User: The target is a thioredoxin domain-containing protein from Clonostachys: MPVRNITSEDAFDNLLVENRVAVIEFYSSTSGSCRAIASVFAHCSDWEKFHAVSFFRVDAGELPQLSEHRGVTAMPTFQLYVGGDKVDEIKGSNQTALVGLIEAVL

The starting nanobody, numbered sequentially along its chain, is: QVQLVESGGGLVQAGGSLRLSCAVSGRTDSARVMGWFRQAPGKEREFVAGILWFNGKTYVADSAKGRFTISRDNAKNSVYLQMDSLKPEDTALYYCAAALRYRVDGIYREEDYDYWGQGTQVTVSS

This is the structural model for those sequences.
């Protein structure tokens, strides 16, 4: 499934209600490490074993208050939400860690 | 493999306190959710408290809210259940459990926990 961009705080709140399991990338458009791992994230979103996981991304520069409220302190940050609760996260561009984060819901 | 060993149970007067411990060993980096469950004679095993290893967020059953506190010690790979204002209805065998995966509402559901201790008895006399 395609990664969906979240561009407002209301849309972020809605995704938490509408999706039982969501992984959310917080990124900066000016970060090379964010660009490098974005293709891995998109690959994960198309992987059959992750078909029940919803994939989103947030530009932290466009939504700085949301990003701060959700505890984003490094770019990229990937957060795992289950039943609307943040249950895990990773910081940085480690592919193995990203795949492992998402596998925790399988 | 994750191994869990409970300790700290015993006999206590109503209104008293106990602190249960759960030592976690083996592949401790695989445990993502820790929980305490209890089973009184003739009853189903029920959720008491849970904690996310990632950030320490806690969940407590309504029957225990305000009286029981779950906590963790990352350095000792241990989880604790502080039980205050104990009542006779708290008498039960208390189990520590670990889950390797996250599930919707899974912190509350015994079937979503992968590893279990053998239990420690808590008996509250009136």

All structures and binding effects here are computed, and none has been checked by experiment.

Say whether Asp29→Ser + Tyr102→Ile + Val104→Pro in the binder hurts or helps binding.

Advisor: It is predicted to help, and this variant becomes the parent. Ile102 keeps the packing against target Val87 and the backbone hydrogen bond with Ala104, but gives up tyrosine's other contacts, including hydrogen bonds to target Val87 and Asp88. Val104 rests on target Arg20 and Val82, whereas Pro104 lies against Val21 and hydrogen-bonds to Arg20 through its backbone. Position 29 makes no lasting contact either way.

Elsewhere, binder Arg32 gains a salt bridge with target Asp88, binder Asn55 bonds to the backbone of target Lys86, and binder Arg103 loses its bonds to target Val105 and Leu106. Proline may stiffen the CDR3 loop favorably, but no single substitution can take the credit.

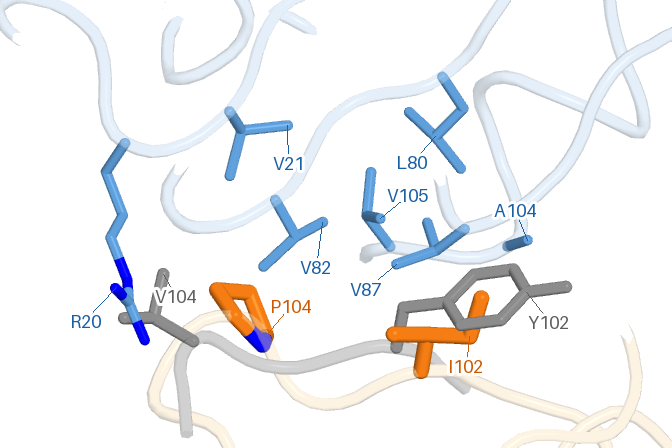
Binder Tyr102→Ile + Val104→Pro, with old side chains gray, new ones orange, and target residues including Arg20, Val21, Val87 and Ala104 blue. Dashes in these pictures mark polar contacts in a single prediction; the text counts only contacts that most of the models share.

User: Is the Pro104→Phe variant a poorer binder than the parent?

Advisor: Yes, it is predicted to be poorer, so proline stays. Phenylalanine leans on target Arg20 but loses the hydrogen bond to it and the contact with Val21. Binder Lys57 gains packing against target Asp85, apparently too little to compensate. The compact proline ring probably fits this spot better.

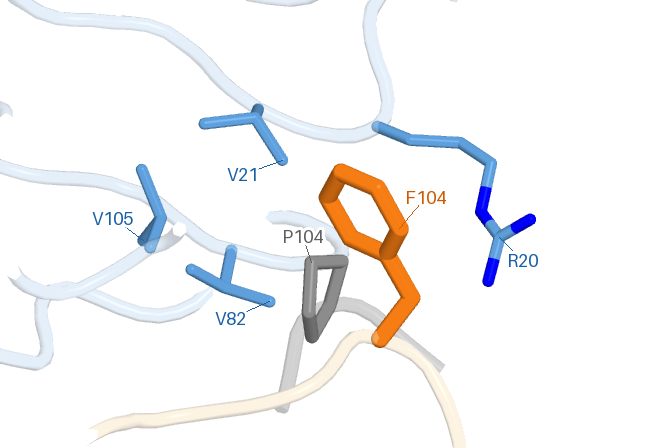
Binder Pro104→Phe beside target Arg20, Val21, Val82 and Val105.

User: Would Trp53→Arg + Tyr113→Phe make the nanobody bind any differently?

Advisor: Yes, more strongly in the prediction, and both substitutions enter the parent. Trp53 has no stable contact, while Arg53 just grazes target Asp88. Position 113 holds no contact before or after. A positive charge near that aspartate may help, but so faint a contact does not really explain the gain.

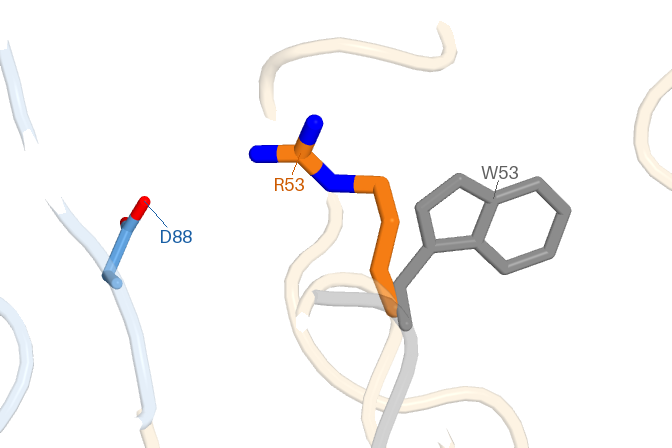
Binder Trp53→Arg with target Asp88.

User: What would you expect from Phe54→Glu + Arg101→Met?

Advisor: Expect much weaker binding. In the parent, Phe54 lies across the target strand from Lys86 to Glu89, and Arg101 rests on target Ala104 and Leu106. The variant cannot be placed reliably, so its contacts are unknown. Replacing an aromatic ring with a negative charge near target Asp88 and Glu89 plausibly contributes.

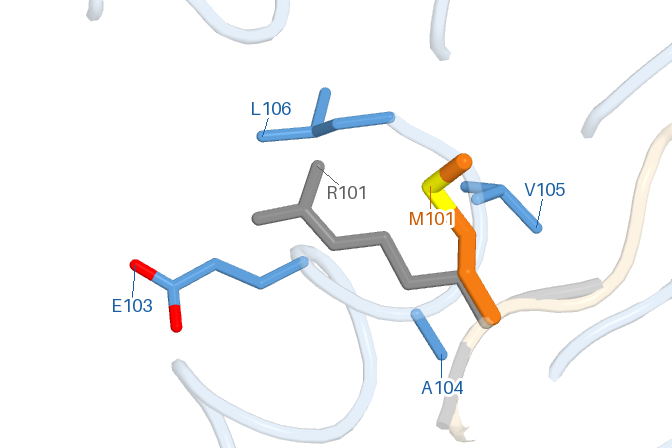
Binder Arg101→Met, laid onto the parent's pose, near target Glu103, Ala104, Val105 and Leu106.

User: We are deciding what to keep, so should Leu52→Ile + Phe54→Tyr bind worse than the parent?

Advisor: No, predicted binding is about the same, and the parent is retained. Ile52 touches target Val87 as leucine does. Tyr54 covers the same strand as phenylalanine and adds a hydrogen bond to target Glu89. That bond may only repay the cost of taking the hydroxyl out of water.

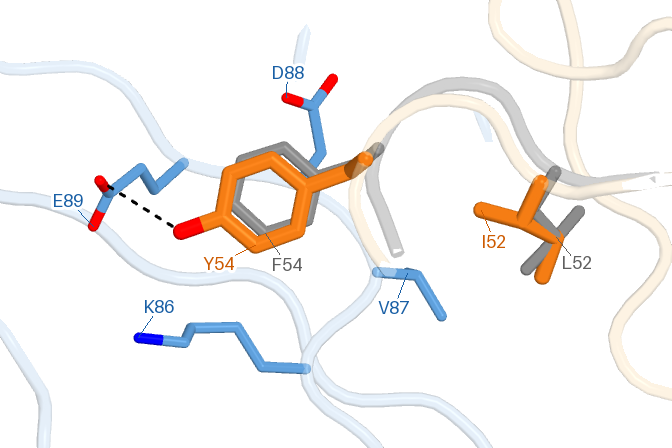
Binder Leu52→Ile + Phe54→Tyr with target Lys86, Val87, Asp88 and Glu89.

User: Does Phe54→Arg + Arg101→Ile + Ile102→Trp hurt or help?

Advisor: It hurts predicted binding badly. These binder positions normally meet the target's Lys86 to Glu89 strand, Ala104 and Leu106, and no trustworthy complex emerges once all three change. Losing the ring at 54 or crowding position 102 could be responsible, but the effects cannot be separated.

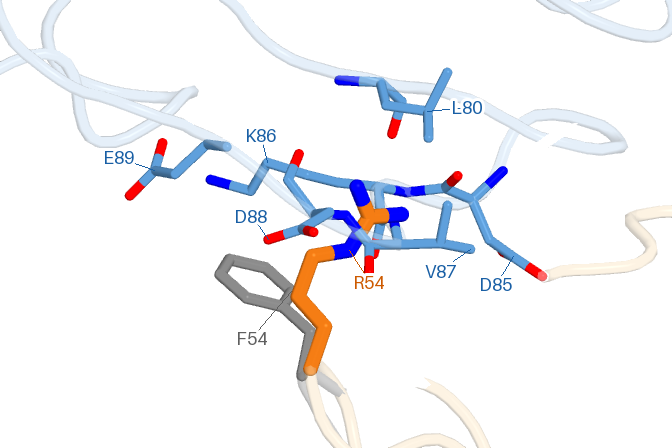
Binder Phe54→Arg, superimposed on the parent's pose, with target Leu80 and Asp85 through Glu89.

User: Is Arg101→Ser + Asp105→Gly a poorer binder than the parent?

Advisor: Yes, it is modeled as far poorer. Arg101 sits against target Ala104 and Leu106, whereas the short serine only brushes Glu103 and Ala104. Binder position 105 hardly reaches target Arg20 in either form. Lost packing is a likely cause, though glycine could also loosen the loop.

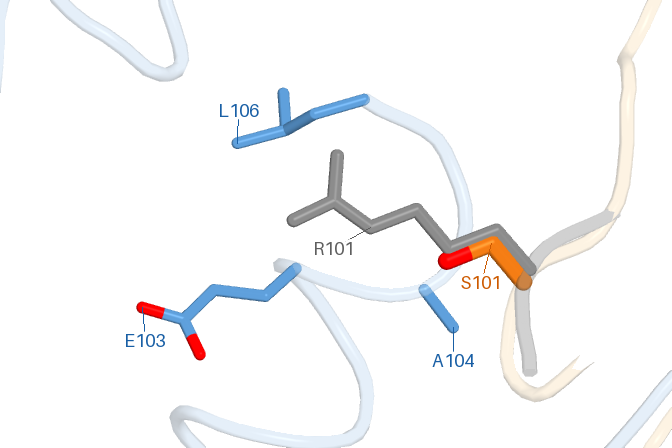
Binder Arg101→Ser near target Glu103, Ala104 and Leu106.

User: Would Leu52→Met + Pro104→Phe change binding?

Advisor: Yes, it is expected to bind far more weakly. Met52 preserves the contact with target Val87. Phe104 keeps the backbone hydrogen bond to target Arg20 this time, and trades Val21 for packing against Arg20 and Leu106. Binder Arg53 even gains a salt bridge with target Asp88. Phe104 is already unfavorable alone, but these contacts do not account for so large a drop.

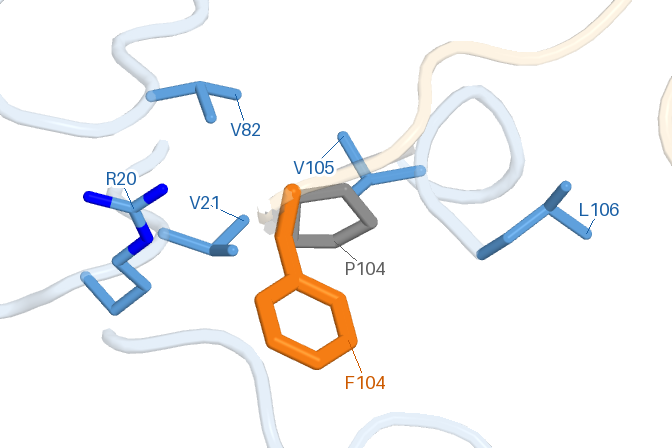
Binder Pro104→Phe among target Arg20, Val21, Val82, Val105 and Leu106.

User: What should happen with Arg53→Lys + Ile102→Val + Pro104→Val?

Advisor: Expect weaker binding. Lys53 loses the faint touch on target Asp88, and the smaller Val102 no longer reaches target Val87, though its backbone bond with Ala104 survives. Val104 nestles against target Arg20, Val21 and Val105 without proline's hydrogen bond to Arg20. Both valines form backbone bonds with target Leu106, which binder Arg103 and Asp112 now also touch. The new contacts seem to be worth less than those lost.

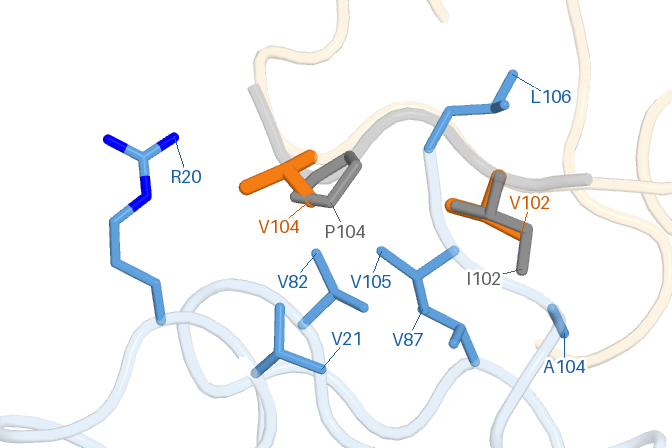
Binder Ile102→Val + Pro104→Val with target residues including Arg20, Val87, Ala104 and Leu106.

User: As a candidate to keep, should Phe54→Tyr + Asn55→His bind worse than the parent?

Advisor: Yes, far worse by prediction. Tyr54 again covers the strand and bonds to target Glu89. His55 rests on target Asp85, replacing asparagine's hydrogen bond to the target Lys86 backbone. Since Tyr54 is tolerated alongside Ile52, suspicion falls on histidine, although it is not tried alone.

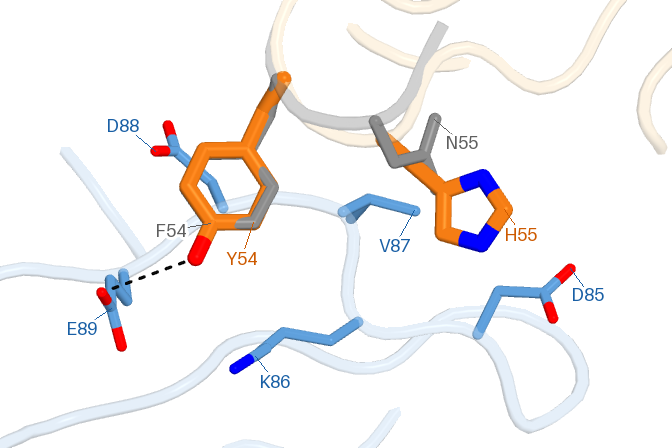
Binder Phe54→Tyr + Asn55→His along target Asp85 through Glu89.

User: Say whether Arg101→Glu hurts or helps.

Advisor: It is predicted to hurt greatly. Arginine's packing against target Ala104 and Leu106 dwindles to glancing contacts with those residues and Glu103. This single substitution shows that binder position 101 matters in the model. Glutamate is shorter, and its negative charge may be repelled by target Glu103.

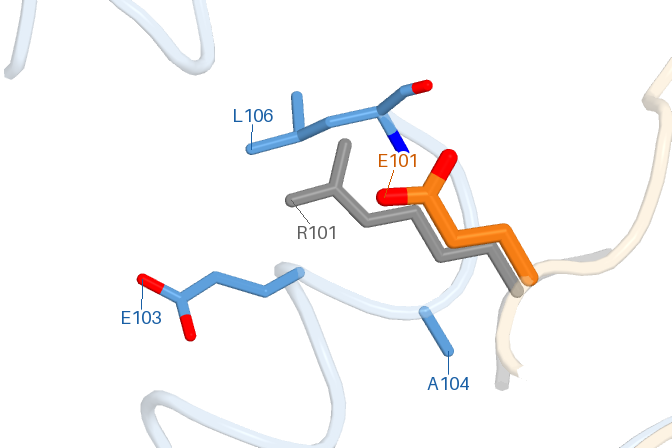
Binder Arg101→Glu beside target Glu103, Ala104 and Leu106.

User: Is the Arg101→Lys variant a poorer binder?

Advisor: No, it is computed to be equivalent, and the parent keeps arginine. Lysine holds on to target Ala104 but not Leu106, while binder Pro104 gains contact with target Val105. Set against glutamate, this suggests that a long, positive side chain matters more than arginine's particular head group.

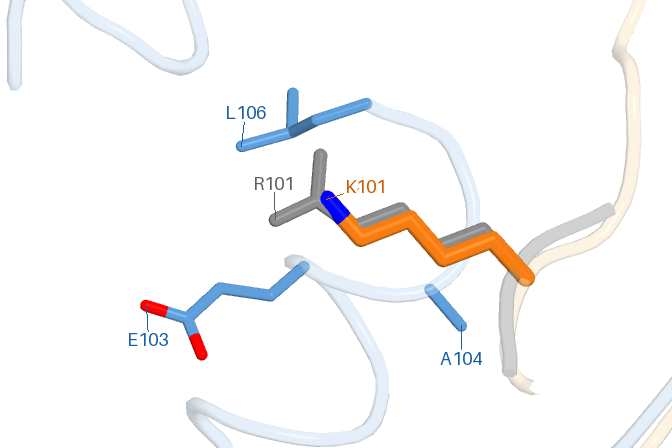
Binder Arg101→Lys beside target Glu103, Ala104 and Leu106.

User: Would Phe54→Val leave binding any different?

Advisor: Yes, predicted binding is much weaker. Phenylalanine spans target Lys86 through Glu89, and with valine the model finds no dependable binding arrangement. Being hydrophobic is apparently insufficient here, probably because a small branched side chain cannot cover the strand as a broad ring does.

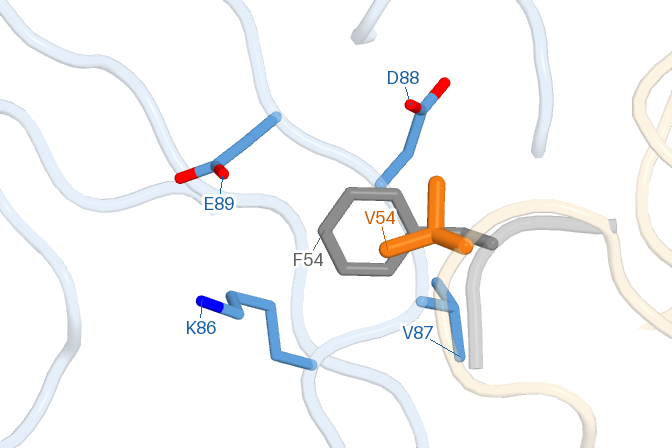
Binder Phe54→Val with target Lys86 through Glu89.

User: What would you expect if Phe54→Tyr + Lys57→Tyr + Ile102→Thr were applied?

Advisor: Expect far weaker binding. The variant's placement is too uncertain to describe. In the parent, Lys57 forms a salt bridge with target Asp85, which tyrosine cannot do, and Ile102 offers target Val87 a nonpolar surface that threonine would reduce. These are likelier causes than Tyr54, which can cover the target strand in other variants.

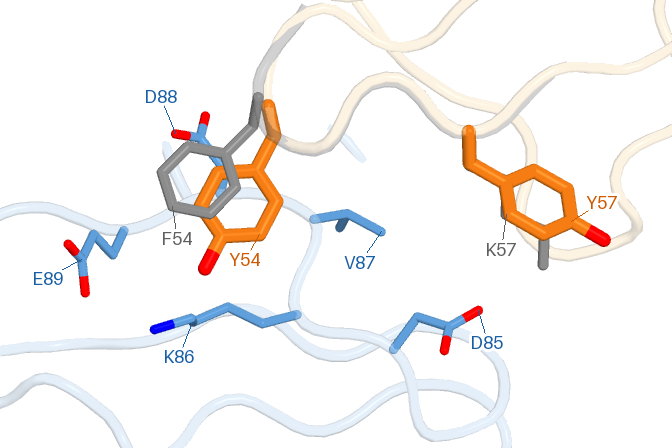
Binder Phe54→Tyr + Lys57→Tyr, laid onto the parent's pose, with target Asp85 through Glu89.

User: For deciding what to keep, should Leu52→Ala + Phe54→Ser bind worse?

Advisor: Yes, it is expected to bind far worse. Binder Leu52 and Phe54 both press on target Val87 in the parent, with the ring extending along the neighboring residues. Shrinking both presumably removes much of that nonpolar cover, and the variant has no well-defined bound structure.

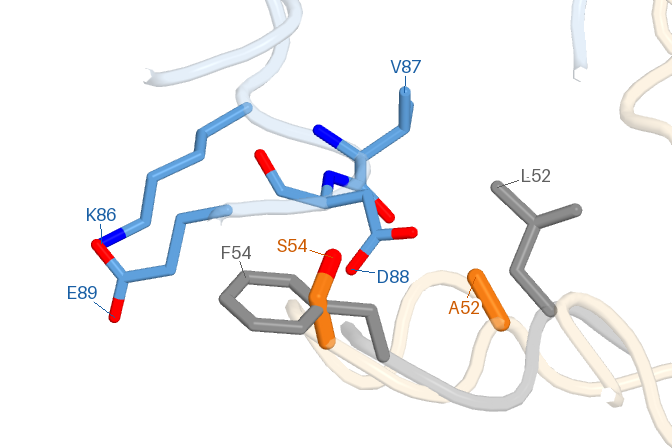
Binder Leu52→Ala + Phe54→Ser with target Lys86 through Glu89.

User: Does Phe54→Ile + Ile102→Pro + Asp105→Thr help or hurt?

Advisor: It hurts severely in the prediction. No reliable contacts can be read for the variant. Ile54 removes the ring from the target strand, and Pro102 lacks an amide hydrogen and could distort the backbone that bonds with target Ala104. Binder Asp105 only skims target Arg20, so its replacement may matter less.

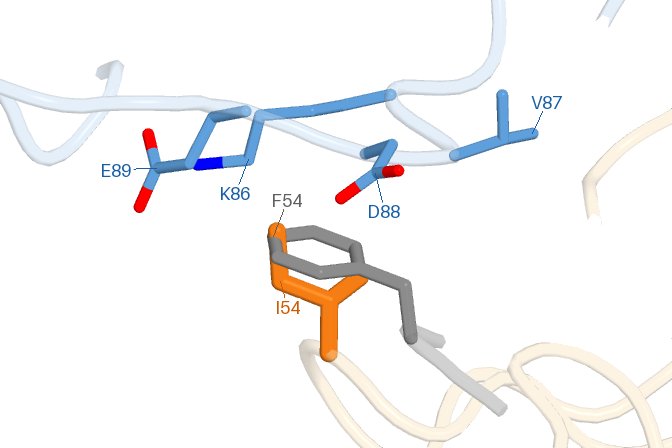
Binder Phe54→Ile with target Lys86 through Glu89.

User: Is Phe54→Arg + Arg101→His + Ile102→Trp a poorer binder than the parent?

Advisor: Yes, it is predicted to be much poorer. As in the similar variant carrying Ile101, the model cannot settle on a complex. The parent's contacts with the target strand, Ala104 and Leu106 are all put at risk together, so this says little about histidine itself.

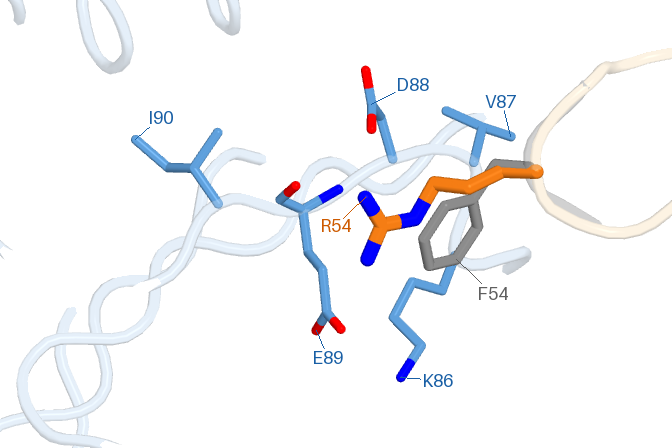
Binder Phe54→Arg, overlaid on the parent's pose, with target Lys86 through Ile90.

User: Would Gly106→Glu make the nanobody bind any differently?

Advisor: Yes, it is predicted to bind more strongly and becomes the parent. Binder Gly106 has no persistent contact, whereas glutamate forms a salt bridge with target Arg20 and lies against Val82. Binder Pro104 also picks up target Val105. The new carboxylate sits near the like charge of target Asp85, but the added contacts appear to outweigh that repulsion.

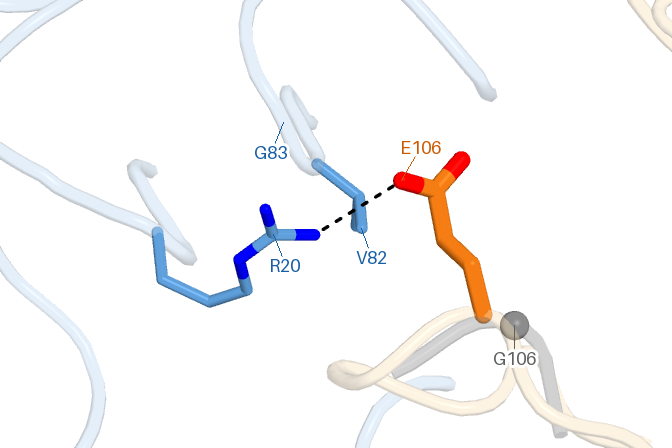
Binder Gly106→Glu with target Arg20, Val82 and Gly83.

User: What would you expect from Phe54→Thr + Asn55→Arg?

Advisor: Expect much weaker binding, so the parent stands. The substitutions remove both the ring covering the target strand and the asparagine that bonds to the backbone of target Lys86. No credible complex is modeled. Either loss could contribute, given the earlier variants at these positions.

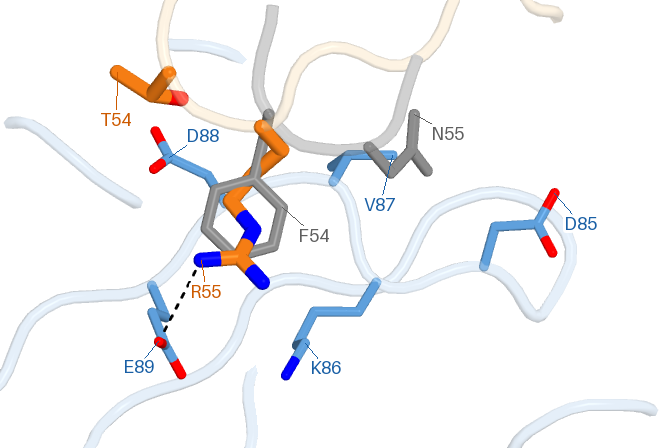
Binder Phe54→Thr + Asn55→Arg along target Asp85 through Glu89.

User: Which design is best overall, and what does this target want from a binder?

Advisor: The best carries Asp29→Ser + Trp53→Arg + Tyr102→Ile + Val104→Pro + Gly106→Glu + Tyr113→Phe. It is predicted to bind far better than the starting nanobody, with a confidently modeled interface.

Its sequence is: QVQLVESGGGLVQAGGSLRLSCAVSGRTSSARVMGWFRQAPGKEREFVAGILRFNGKTYVADSAKGRFTISRDNAKNSVYLQMDSLKPEDTALYYCAAALRIRPDEIYREEDFDYWGQGTQVTVSS

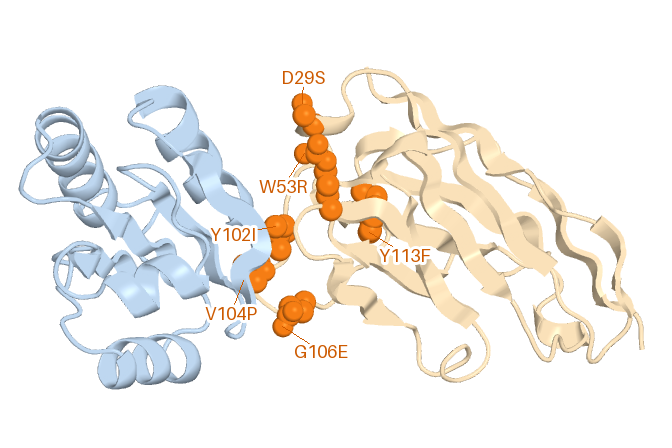
The whole final complex, with the target pale blue, the binder pale orange and side chains that differ from the start as orange spheres.

The predictions favor a binder that covers the target strand from Asp85 to Glu89. Binder position 54 needs an aromatic ring, with phenylalanine retained and tyrosine tolerated in one pairing. Leucine or isoleucine at 52 and isoleucine at 102 supply nonpolar contact with target Val87. Around them, binder Arg32 and Lys57 pair with target Asp88 and Asp85 respectively, and binder Asn55 bonds to the strand's backbone.

In CDR3, the predictions favor a long, positive side chain at 101 against target Ala104, proline at 104 beside target Arg20 and Val21, and glutamate at 106 to pair with target Arg20. They disfavor nonaromatic residues at binder position 54, an acidic residue at 101 and phenylalanine at 104. Shortening binder Arg101 to serine or replacing Asn55, Lys57 or Ile102 also looks risky, although that evidence comes only from combined substitutions.